Scientist: The target is a prohead serine protease domain-containing protein from Nocardiaceae, possibly just one domain of it.

Target sequence: MKQKNYVERSVSFRSTNTDENDGRTLEGYGAVFNQLTEITGWEGRFKEQIAPGAFKKTLAERIPIVQWDHGRDSRVGSVPIASIEELKEDSQGLFIRARLHDNAVVEPVRQAIESGAVSGMSFKFVVLADIWRDAKGKVVGPDRLESLIDTGTLTRTIKEVKLAELGPVAFPAYAGTSVGVRDLSSTPYKLLAAERQLKLLGI

Starting minibinder, 73 residues: MRVYPERTPRGPFLVVELSRDKAEELLRKLEEMRPGDDILRNLIEALRMFLEDSPAEYFIFRLSENGVIVEER

Here is the predicted structure of the unmutated complex.
Amino acid sequence: MKQKNYVERSVSFRSTNTDENDGRTLEGYGAVFNQLTEITGWEGRFKEQIAPGAFKKTLAERIPIVQWDHGRDSRVGSVPIASIEELKEDSQGLFIRARLHDNAVVEPVRQAIESGAVSGMSFKFVVLADIWRDAKGKVVGPDRLESLIDTGTLTRTIKEVKLAELGPVAFPAYAGTSVGVRDLSSTPYKLLAAERQLKLLGI
Amino acid sequence: MRVYPERTPRGPFLVVELSRDKAEELLRKLEEMRPGDDILRNLIEALRMFLEDSPAEYFIFRLSENGVIVEER
């Protein structure tokens, strides 16, 4: 079985240009190439890395929007908070430099980044192409993947993504890790609410 | 369209399965509704991306609090 995911990944970023550029330049890496990260949770249990070239096509096709905390903070909403000045791959990864908008809605985010209280960058994307390998380095096809994806023995190398959104986040989500206690014995309220809304559409 | 909860060892999901033409209708209705919650917003983004890039005629979207798993048929 082939799985395609719309997912979030986070990394730490550097905010070192604030003094030189009036404190409104957000700069850092949204992804680091060839760095293995443990994924544990709703996606499975495996190691994941991103290959150079994974962003080349998506960057040529569209410019993603920049949001605070993926638009989850109702005080800021889904409105883009910055203009991208540079977004490219380099030898280390996906580099971004963006200029934060100067308005009252964005100012609390700017201050949090400037102070170091916010140091995480995150992006949302679809994996369009990947390669899975077992512990011996042998390619794992779809017929073996479903049985092995929860074992912790596989390495996923992402070859192409479609990038949707990126931006600073209050609580960076390390891939596959929850930042709290989840009750797995019941369906969360948010999923039940979504179910009701979808059924009311009558499709 | 079929909408139902699913429990797995990796946690609970809300499953949305539907044909391509119903997925296009769902996307249009969700975009008009402009939901504020993360679950339906993630579904909108997944619908946009898969309808644009995939030739599949049937989709299974498994919604979690953290993202969407998509299966193409």

Where does the binder sit?

Colleague: It wraps around the target's C-terminal helix and tail, including L191, L198 and I203. Its fourth strand pairs with the target strand carrying K4 and Y6, and one of its loops meets target W42. All the structures and binding effects here are predictions, not measurements.

Scientist: Can you tell me whether the binder mutation E52D improves or worsens predicted binding?

Colleague: Neither; it looks neutral, so the starting design remains our baseline, the best so far. E52, in the binder's second helix, forms a salt bridge with target K162, which the shorter aspartate hardly reaches. Binder R7 gains backbone hydrogen bonds from target L184 and S186, which may compensate.

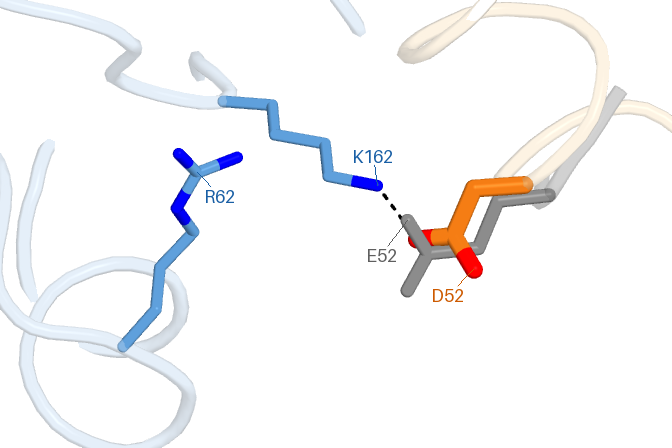
E52D beside target R62 and K162, with the old side chain in gray, the new one in orange and target residues in blue. These views use one predicted model apiece and draw its polar contacts as dashes; only those that persist from model to model count as bonds in the text.

Scientist: Does the R10Y design retain, exceed or fall short of the baseline's modelled binding?

Colleague: It falls short in the prediction, so R10 stays. This loop arginine lies against target W42, G44 and D150 and hydrogen bonds to the backbone of target E43. With tyrosine, no reliable placement emerges, so losing arginine's reach and hydrogen bonding is only a plausible explanation.

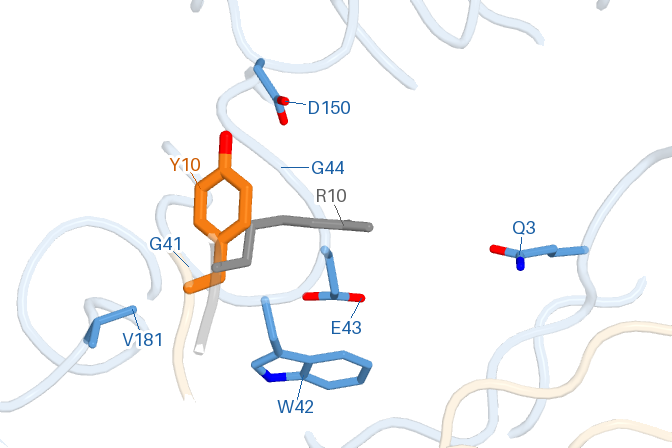
R10Y with target W42, E43, G44 and D150.

Scientist: How would I69M change the interaction with the target?

Colleague: It is predicted to strengthen it, and this design becomes the baseline. On the binder's fourth strand, isoleucine touches target Q3 and W42. Methionine keeps both and adds target N5, probably because a longer, unbranched side chain follows this surface more easily.

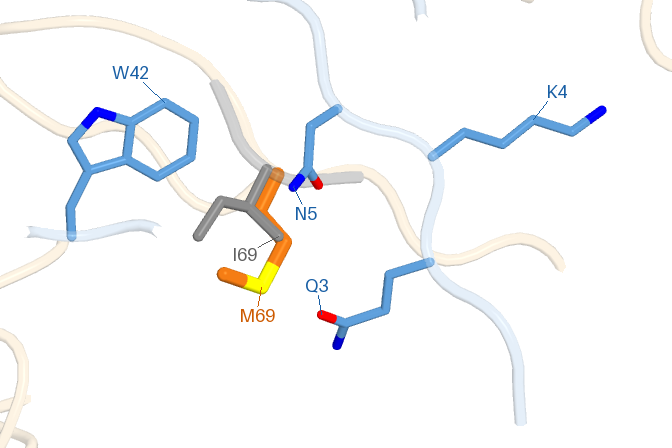
I69M with target Q3, K4, N5 and W42.

Scientist: Do L26A and M69F together improve or worsen predicted binding?

Colleague: They worsen it greatly in the model, and neither is kept. L26, in the binder's first helix, rests against target I203, whereas alanine scarcely reaches it. F69 keeps methionine's partners and adds target E43, and binder L30 gains target L198, so new contacts do not guarantee a better design. Lost hydrophobic packing or an awkward ring could be responsible; the two cannot be separated here.

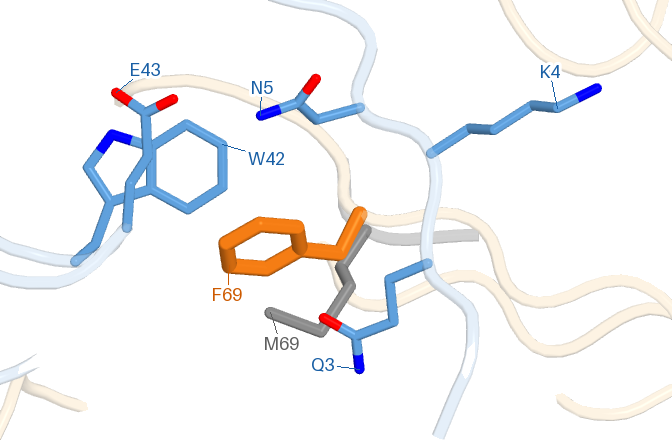
M69F with target Q3, N5, W42 and E43.

Scientist: With R7N and D53N, is the baseline's predicted binding retained or exceeded, or does the design fall short?

Colleague: It is predicted to fall short, and the baseline stands. On the binder's first strand, N7 loses arginine's hydrogen bond to the backbone of target S185. In the second helix, the uncharged N53 loses aspartate's salt bridge to target K162, and binder E52 loses its bridge to that lysine too. Either mutation could account for the decline, despite a new bridge between binder E45 and target K124.

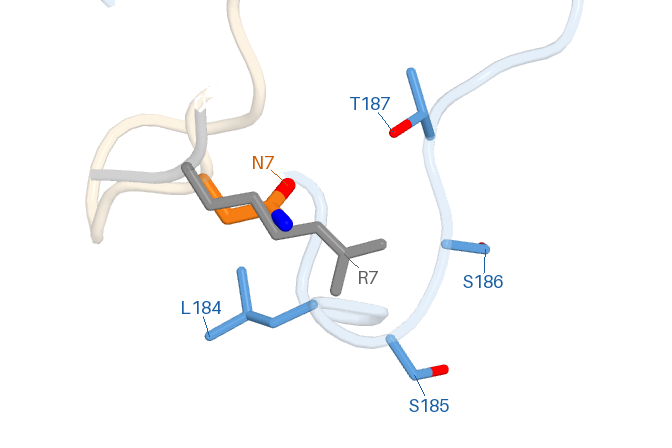
R7N with target L184, S185, S186 and T187.

Scientist: How would P5M with G11Q change the interaction?

Colleague: The prediction is that they likely wouldn't, so neither is carried forward. Both original residues only graze the target. M5, on the binder's first strand, reaches target T187, L191 and E195, while Q11 in the loop meets target W42. However, binder L14 loses target L191, so the design may partly be trading one contact for another.

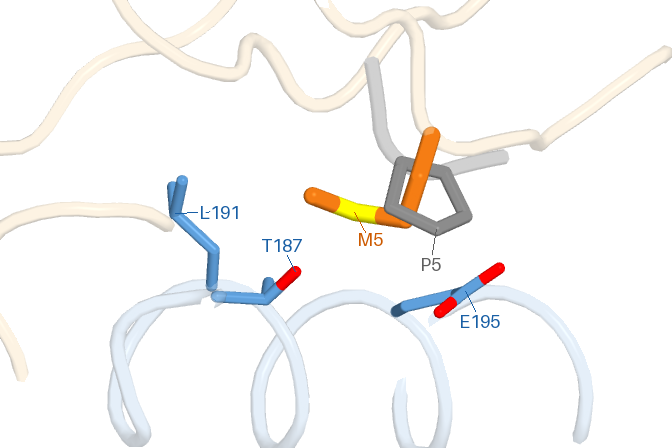
P5M with target T187, L191 and E195.

Scientist: Is E71L expected to improve or worsen binding?

Colleague: It is expected to worsen it sharply, and it is dropped. E71, on the binder's fourth strand, touches target M1 in the baseline. The leucine design has no dependable pose, and that modest original contact doesn't explain so large an effect.

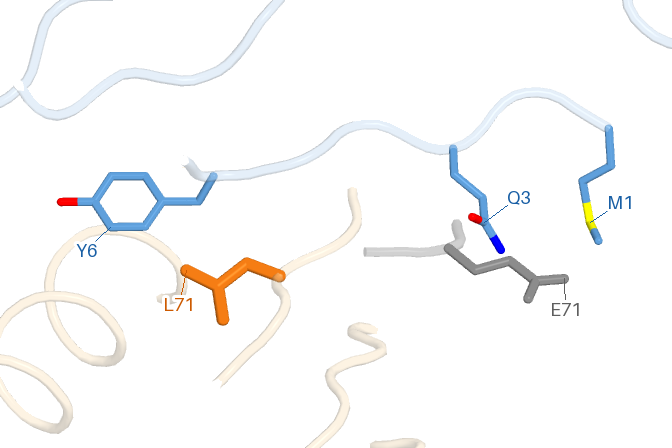
E71L, laid onto the baseline's pose, with target M1, Q3 and Y6.

Scientist: Does L14W match, exceed or fall short of the baseline's computed binding?

Colleague: It falls far short in the model, so leucine stays. From the binder's second strand, L14 fits against L191, A194 and E195 on the target helix. Tryptophan may be too bulky for that space, though its placement is too uncertain to show this.

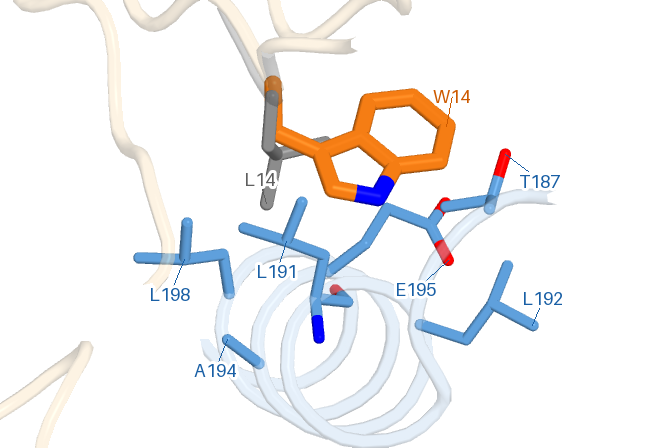
L14W with target L191, A194, E195 and L198.

Scientist: What would E45M do to the interaction?

Colleague: It is predicted to strengthen it, giving a new baseline with I69M and E45M. Glutamate, in the binder's second helix, lies against target Y6. Methionine keeps that contact and adds target A164. An aromatic ring and a methyl group plausibly suit a flexible nonpolar neighbor better than a charged one.

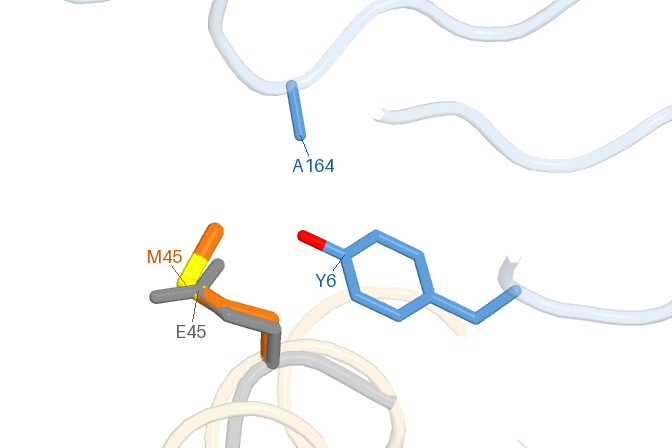
E45M with target Y6 and A164.

Scientist: Can you tell me whether M1R with F50I improves or worsens modelled binding?

Colleague: The pair worsens it by a wide margin in the model and is discarded. Binder M1 rests on target I203 and shares a backbone hydrogen bond with it. Arginine only brushes that residue, and binder K22 loses it as well. In the second helix, F50 touches target K4 and V126, while isoleucine keeps only K4. With losses at both sites, neither mutation can be singled out.

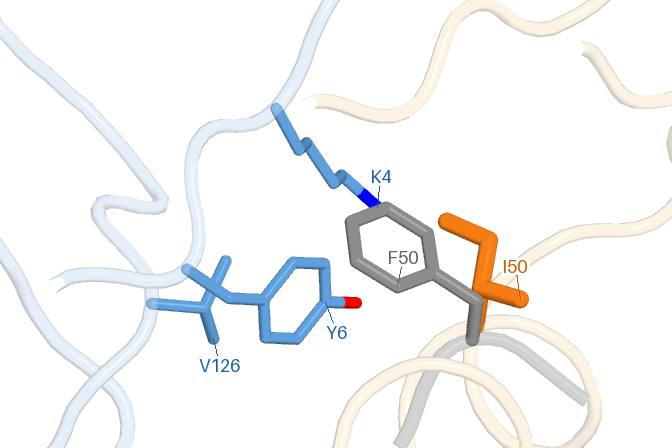
F50I with target K4, Y6 and V126.

Scientist: Would a design with F50E and E71S retain, exceed or fall short of the baseline's predicted binding?

Colleague: It is predicted to exceed it, and both mutations join the baseline. E50 gives up phenylalanine's contact with target V126 but forms a salt bridge with target K4 and a hydrogen bond with target Y6. A carboxylate suits that pairing of lysine and tyrosine. Binder E71 has no consistent contact in the preceding baseline, and serine only skims target M1 and Q3.

Nearby, binder M45 gains target K124 and binder A46 gains target Y6, while the bridge from binder E52 to target K162 is among the losses. The contacts point toward E50, but serine's contribution cannot be separated out.

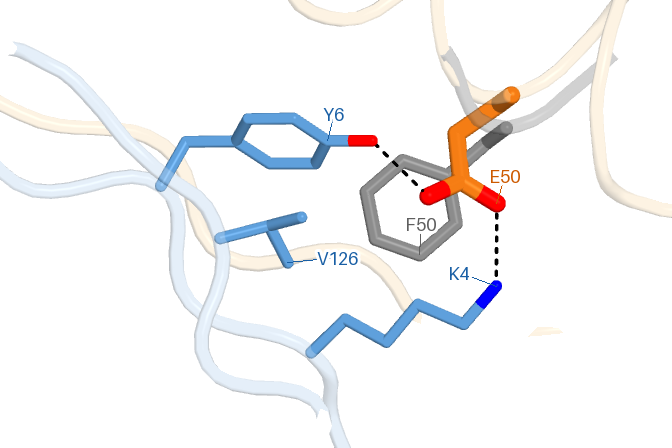
F50E with target K4, Y6 and V126.

Scientist: How would R10Y change the interaction on this baseline?

Colleague: It is expected to weaken it, so arginine stays. Here binder R10 hydrogen bonds to the backbone of target W42 and E43, lies against both, and forms a salt bridge with target D150. Tyrosine merely touches D150. Binder F13 and S64 also lose target W42, although binder N66 gains packing there. Arginine seems to help organize this patch.

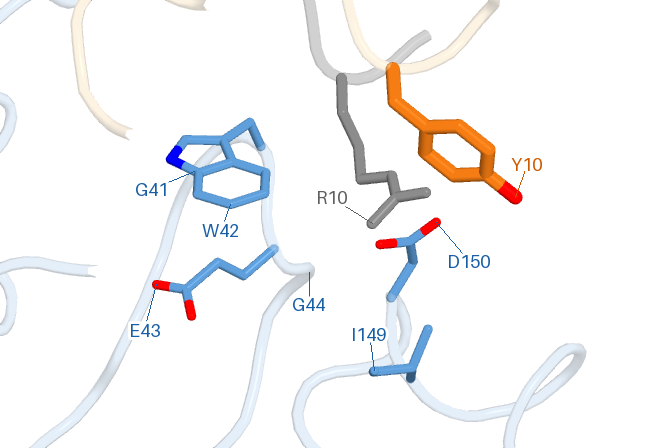
R10Y with target W42, E43, I149 and D150.

Scientist: Do M45E and M69F together improve or worsen computed binding?

Colleague: They worsen it severely in the prediction, so both methionines remain. Binder M45 contacts target Y6, K124, A164 and E165, whereas glutamate holds no stable contact, and binder E50 loses its hydrogen bond to Y6. F69 adds target Q3 and N5 to methionine's contact with W42. Losing M45 is a plausible cause, given its earlier benefit alone, but both designs containing F69 fare badly, so the ring may contribute.

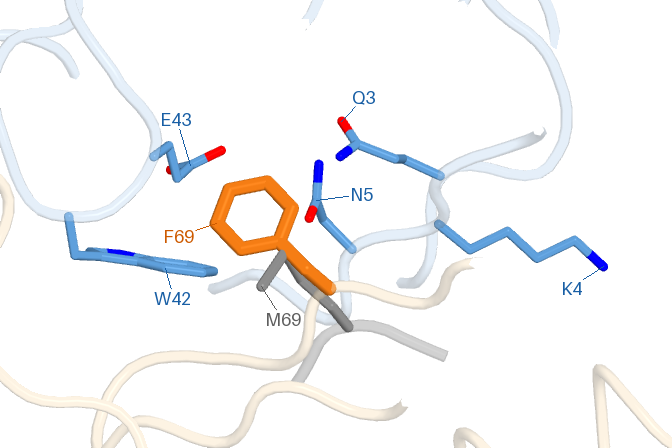
M69F with target Q3, K4, N5, W42 and E43.

Scientist: Does R10S retain, exceed or fall short of the baseline's modelled binding?

Colleague: It falls short in the model and is not kept. Serine barely reaches target W42 and loses arginine's backbone hydrogen bonds and its bridge to target D150. Binder S64 and N66 also let go of W42. Since neither a small polar residue nor a large aromatic one substitutes, the position probably needs length and positive charge together.

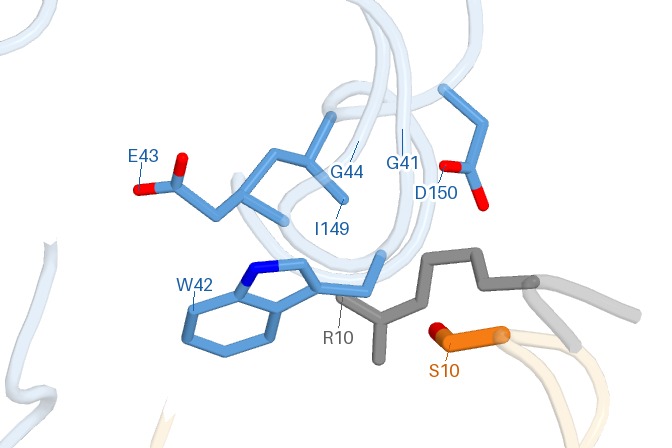
R10S with target W42, E43, G44 and D150.

Scientist: How would N66E change the interaction?

Colleague: It likely wouldn't, according to the prediction, and the baseline is unchanged. N66, in a binder loop, hydrogen bonds to target W42. Glutamate bonds to that residue's backbone and rests against it, while binder S64 loses its contact there. This looks like a roughly even exchange.

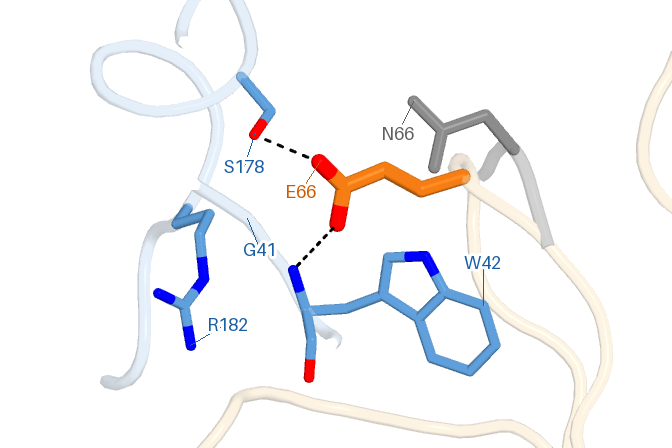
N66E with target G41, W42, S178 and R182.

Scientist: Which design is best overall?

Colleague: The one carrying E45M, F50E, I69M and E71S. It is predicted to bind far better than the start, and its interface is modelled with confidence.

Final sequence: MRVYPERTPRGPFLVVELSRDKAEELLRKLEEMRPGDDILRNLIMALRMELEDSPAEYFIFRLSENGVMVSER

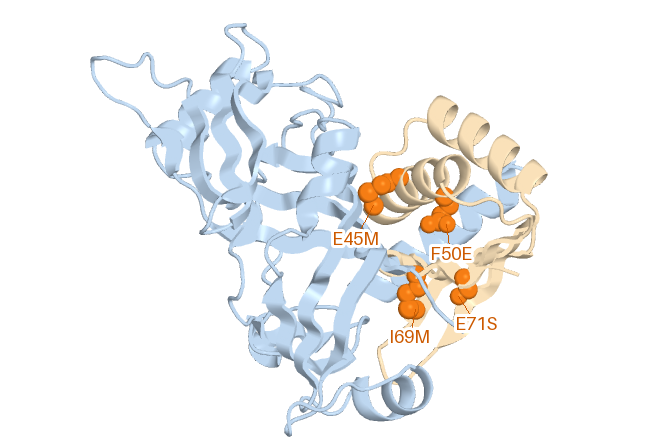
The final complex, with the target in pale blue, the binder in pale orange and side chains that differ from the start as orange spheres.

Scientist: What does this target want from a binder?

Colleague: The predictions favor aliphatic side chains along the target's C-terminal helix and tail, supplied by binder V3, L14, L26, L30, I39, L40 and L43, with binder M1 holding target I203. Binder V68 and V70 pair through their backbones with target Y6 and K4.

Around target Y6, they favor flexible nonpolar packing from binder M45, alongside M49. A carboxylate at binder position 50 can engage target K4 and Y6, though its benefit is seen only together with serine at 71. Around target W42, they favor methionine at binder position 69 and arginine at 10, which also reaches target D150. Binder D38 and D53 add salt bridges to target R72 and K162, while binder positions 5, 11, 52 and 66 tolerate the mutations tried.

In the binder, the predictions argue against tyrosine or serine at 10, tryptophan at 14 and leucine at 71. They also disfavor, as pairs, L26A with M69F, R7N with D53N, M1R with F50I, and M45E with M69F.